# Side-chain swaps in a minibinder against a Ferruginibacter DinB family protein

The starting design is an 83-residue helical minibinder that meets its target, a DinB family protein from Ferruginibacter sp., mainly through its fourth helix. All structures and binding changes described here are computed predictions, not experimental observations.

Target sequence: MKKILLTYAAYNVWANQRMVDCVTNLSDEQIHKQINSSFGSVYAMLGHLWDVESIWWQRVKLNELVEWPGVKFSGSVLELCNHLMHQSKQWKEWIDIATETVLEHEFIYKNSKKEQFKQPVSEALHHLFNHQTFHRGQLITMLKQVGVTELPNTDLIAFYRKK

Starting design: MTFDELLEIALDGSEEEVERALRAYFGEQFPEYRERARAEVRRIRAEPGASPEERREQLYYALGDLLIRYQADVVEERRRREQ

At one end of the interface, binder Y60, Y61 and D65 form hydrogen bonds around target H105 and E106. In the middle, binder I68, Q71, A72 and V75 cover a largely nonpolar surface that includes target W57, V60, W94 and I97. Further along, binder E76 and R79 form salt bridges with target K61 and E93, respectively. Binder F3, from the first helix, rests against target T101.

## 1. Y60W/G64S

With Y60W/G64S, the modelled interaction gets weaker than in the starting design. Binder W60 keeps the tyrosine's contact with target H105 but loses its hydrogen bond to the target E106 backbone. Binder S64 presses closer to H105 than glycine does, and binder Q71 loses contact with target W94. Lost bonding or added bulk could contribute, but the swaps cannot be judged separately.

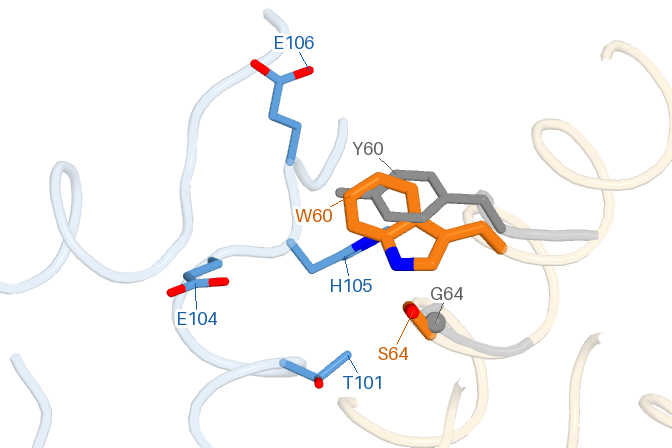
Y60W/G64S near target H105 and E106, with old side chains in gray, new ones in orange and target residues in blue. The close-ups each come from a single predicted structure, whose polar contacts are dashed; a bond that most other predictions lack is treated as absent in the text.

## 2. E82T

E82T leaves predicted affinity about the same. Threonine removes a negative charge close to target E93 and makes no lasting contact of its own. Repulsion at this edge of the site seems to cost little, and the starting design stays.

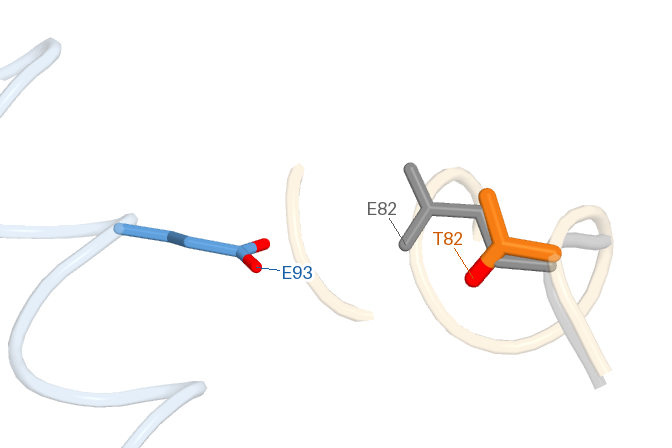
E82T beside target E93.

## 3. I68L

I68L is expected to enhance affinity. Binder I68 touches target V60, W94 and H105; leucine gives up V60 but reaches F107 and V121. Branching further from the backbone, it probably fits this hydrophobic pocket better. Binder Q71 also gains a hydrogen bond to the target W94 backbone, while binder R79 loses one to target H86. This becomes the best design so far.

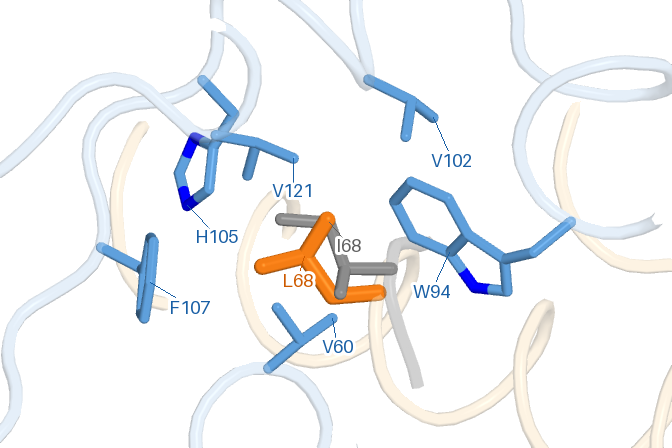
I68L among target V60, W94, H105, F107 and V121.

## 4. R69W

The modelled interaction weakens with R69W, compared with the I68L design. Binder R69 lies against target K61, whereas tryptophan also touches target L62 and hydrogen-bonds to the backbone of V60 and K61. These additions do not explain the decline, though binder R79 now sits near the like-charged target K89.

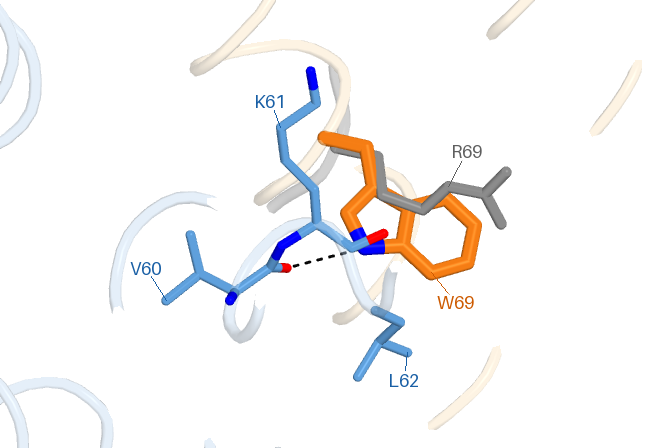
R69W beside target V60, K61 and L62.

## 5. E76R

E76R is expected to reduce affinity. Binder E76 accepts a hydrogen bond from target W57, lies against its ring and forms a salt bridge with target K61. Arginine loses all of this and only grazes target Q90. A positive side chain appears ill suited to partners that both donate hydrogen bonds.

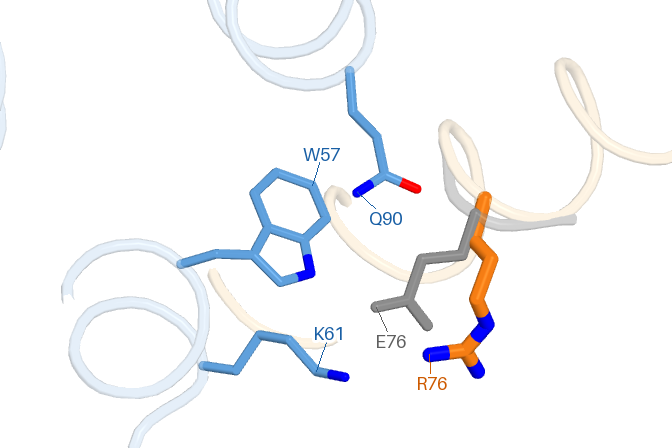
E76R with target W57, K61 and Q90.

## 6. L67M

Predicted affinity is essentially unchanged by L67M. In the best design so far, binder L67 only brushes target V102, and the flexible methionine settles more fully against it. Either nonpolar residue seems adequate, and leucine stays.

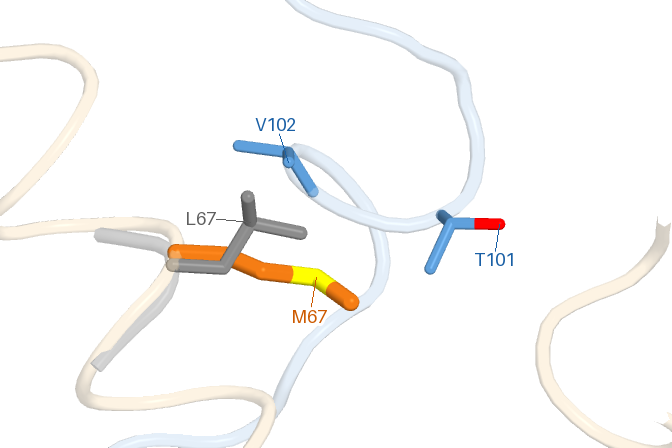
L67M near target T101 and V102.

## 7. R69K/R79N

R69K/R79N makes no appreciable difference to the modelled interaction. Binder K69 keeps contact with target K61 and adds L62. Binder N79 still touches target H86 but trades arginine's contact with K89 and salt bridge with E93 for a hydrogen bond to Q90. The salt bridge may be dispensable, or gains may offset its loss. Neither swap is kept.

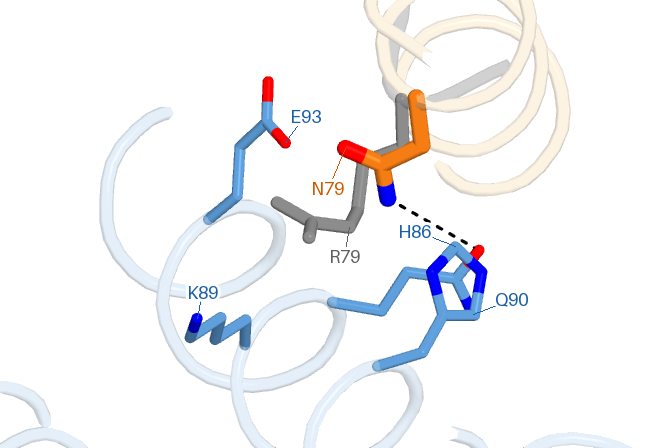
R79N with target H86, K89, Q90 and E93.

## 8. Y60F

With Y60F, the modelled interaction gets weaker. The binder's ring still meets target H105, but without a hydroxyl it loses the hydrogen bond to the target E106 backbone. Binder Y61 regains contact with E106, and binder R79 its bond to target H86. Together with design 1, this suggests that an aromatic ring here is less useful without that hydroxyl.

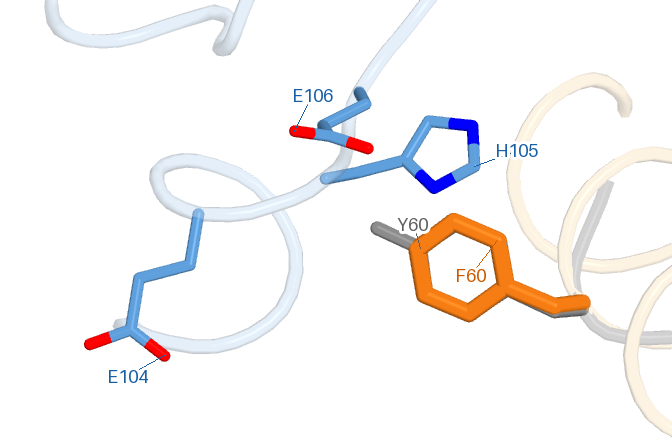
Y60F beside target E104, H105 and E106.

## 9. E76K

A drop in affinity is predicted for E76K. Like arginine, lysine at binder position 76 gives up the bonds to target W57 and K61 and makes only glancing contact with Q90. Both results point to the value of the carboxylate.

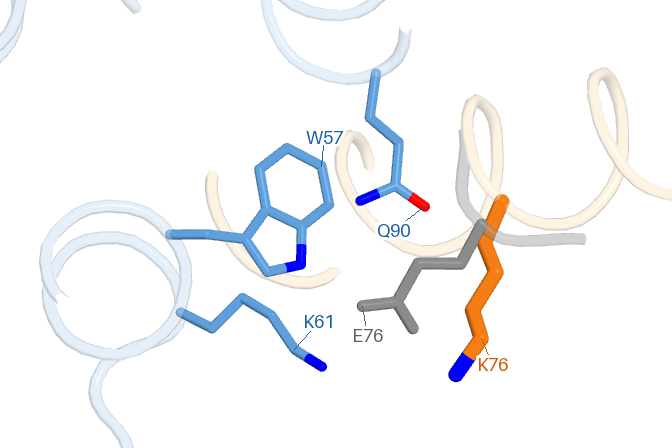
E76K with target W57, K61 and Q90.

## 10. L68Y/Q71S

The modelled interaction becomes much weaker with L68Y/Q71S. Binder Y68 keeps leucine's partners, adds target V60 and V102, and hydrogen-bonds to the backbone of V102 and H105. The shorter binder S71 still bonds to target W94 but no longer reaches I97 or A98. Binder D65 also loses its hydrogen bonds to target H105. Tyrosine may crowd the pocket, or serine may leave a gap; the pairing hides which matters more.

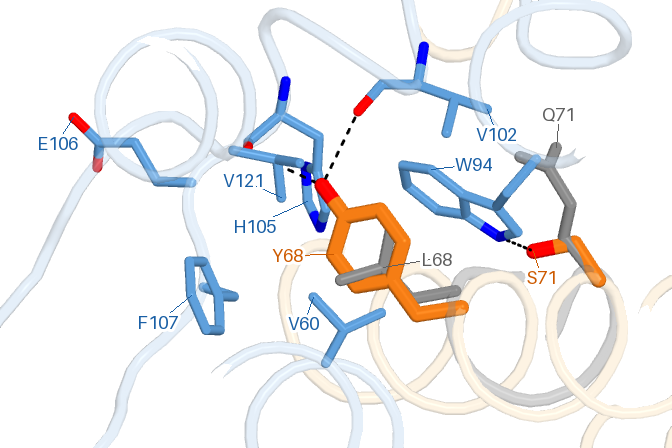
L68Y/Q71S among target V60, W94, V102, H105, F107 and V121.

## 11. R78V

R78V is expected to reduce affinity. At binder position 78, both arginine and valine have only marginal contact with target E93, so the contacts offer no explanation. Valine's low helix propensity or the loss of longer-range charge attraction might be responsible.

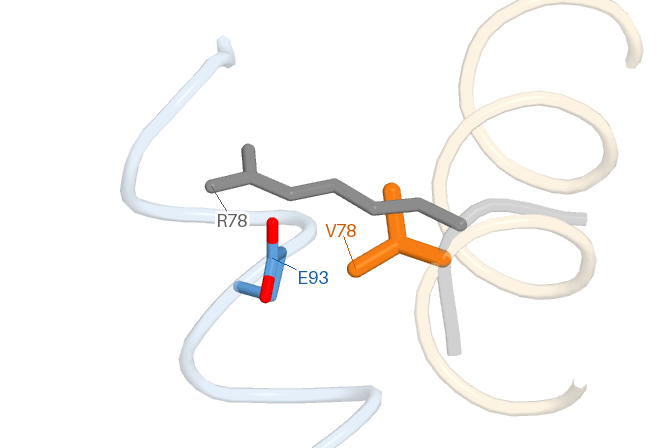
R78V near target E93.

## 12. Y60K/Y61Q

With Y60K/Y61Q, the modelled interaction gets stronger. Binder K60 gives up the hydrogen bond to the target E106 backbone and only skims H105. Binder Q61, replacing a tyrosine that sits loosely in the I68L design, bonds to both that backbone and target K118. Its amide can donate and accept hydrogen bonds, so it may take over the role of binder Y60, a replacement lacking in designs 1 and 8. Neither swap is tested alone, and both join I68L in the best design so far.

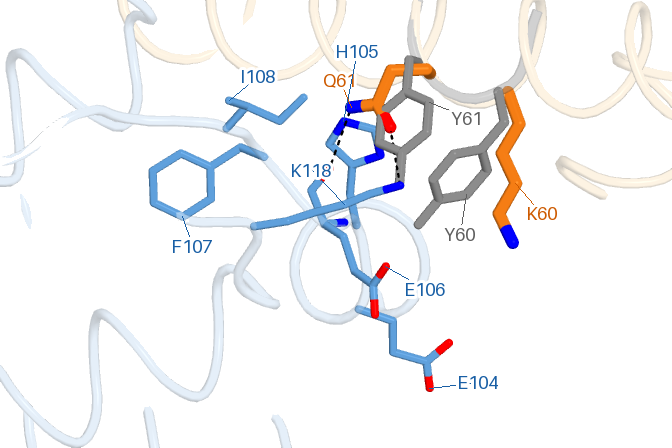
Y60K/Y61Q near target H105, E106, I108 and K118.

## 13. L67D

Predicted affinity falls with L67D. Leucine and aspartate at this binder position both lie at the fringe of target V102, so the contacts reveal little. Since methionine is tolerated, the likely cost is a charge beside a nonpolar surface, or aspartate's poor fit to a helix.

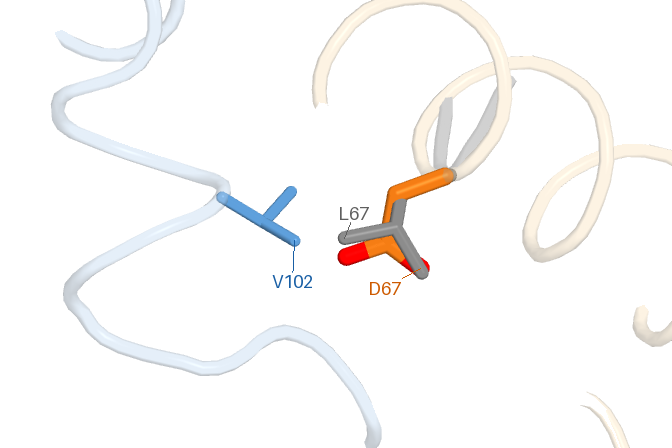
L67D near target V102.

## 14. F3M

The modelled interaction holds about steady with F3M. Methionine rests against target T101 as phenylalanine does, while binder Y25 gains contact with T101 and binder L67 with target V102. An aromatic ring seems unnecessary here, but the swap is not kept.

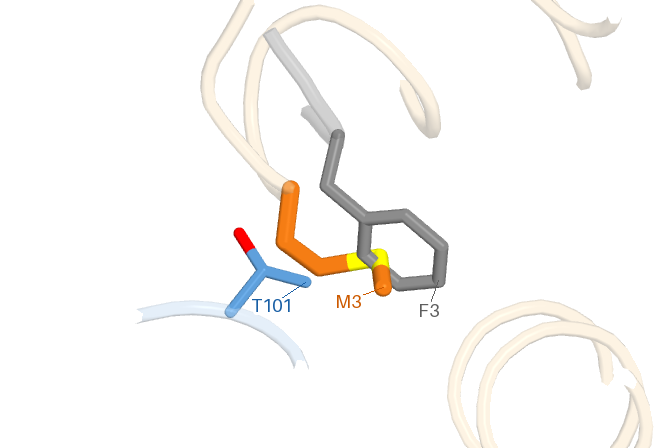
F3M against target T101.

## 15. A72L

A72L is expected to have little effect on affinity. Binder L72 adds target V60 and W94 to alanine's contacts with W57 and K61, and binder D73 gains a salt bridge with K61. However, binder L68 loses target F107, and binder R69 and Q71 lose hydrogen bonds to the target backbone. These changes may cancel, and alanine stays.

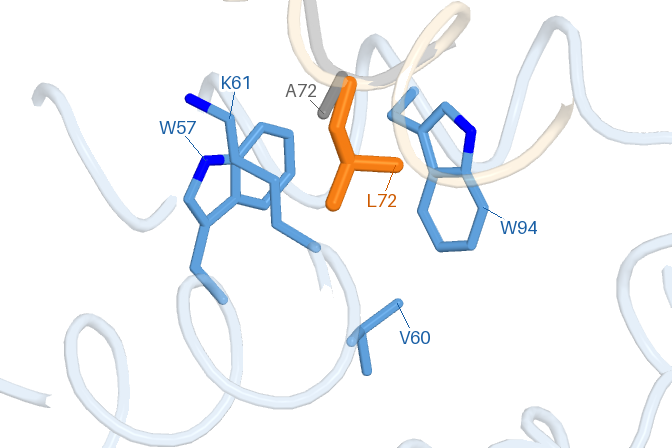
A72L among target W57, V60, K61 and W94.

## The final design and what the target favors

The best design overall is design 12, carrying Y60K/Y61Q/I68L. Its interface is predicted with confidence, and its modelled interaction is much stronger than that of the starting design.

Final design: MTFDELLEIALDGSEEEVERALRAYFGEQFPEYRERARAEVRRIRAEPGASPEERREQLKQALGDLLLRYQADVVEERRRREQ

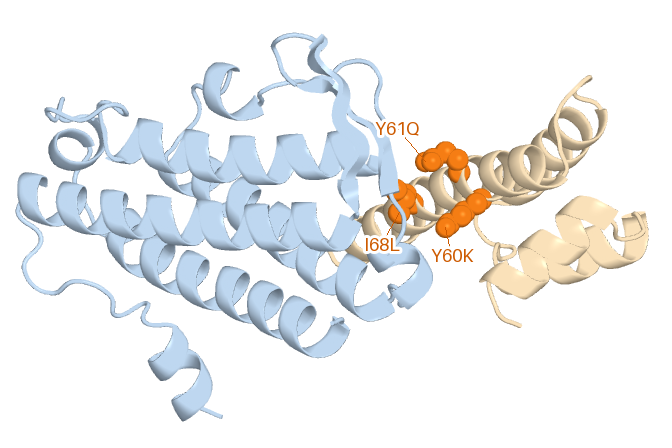
The final complex, with the target in pale blue, the binder in pale orange and side chains that differ from the start as orange spheres.

The predictions favor a helix with a nonpolar center and polar partners on either side. Leucine is preferred to isoleucine at binder position 68, facing target W94, H105, F107 and V121. Binder E76 supplies the carboxylate for target W57 and K61. The binder pair K60/Q61 is favored over the original tyrosines, with glutamine bonding to the target E106 backbone and K118. Binder D65, Q71 and V75 complete the interface, although none is varied alone.

Binder positions 3, 67 and 72 tolerate the alternative nonpolar residues tried, and position 82 tolerates threonine, all without predicted gain. The predictions argue against positive charge at binder position 76, aspartate at 67, tryptophan at 69, valine at 78 and especially the L68Y/Q71S pair. They also disfavor removing the hydrogen bond to the target E106 backbone without replacing it. Added bulk and extra contacts do not by themselves raise predicted affinity, particularly when neighboring hydrogen bonds are lost.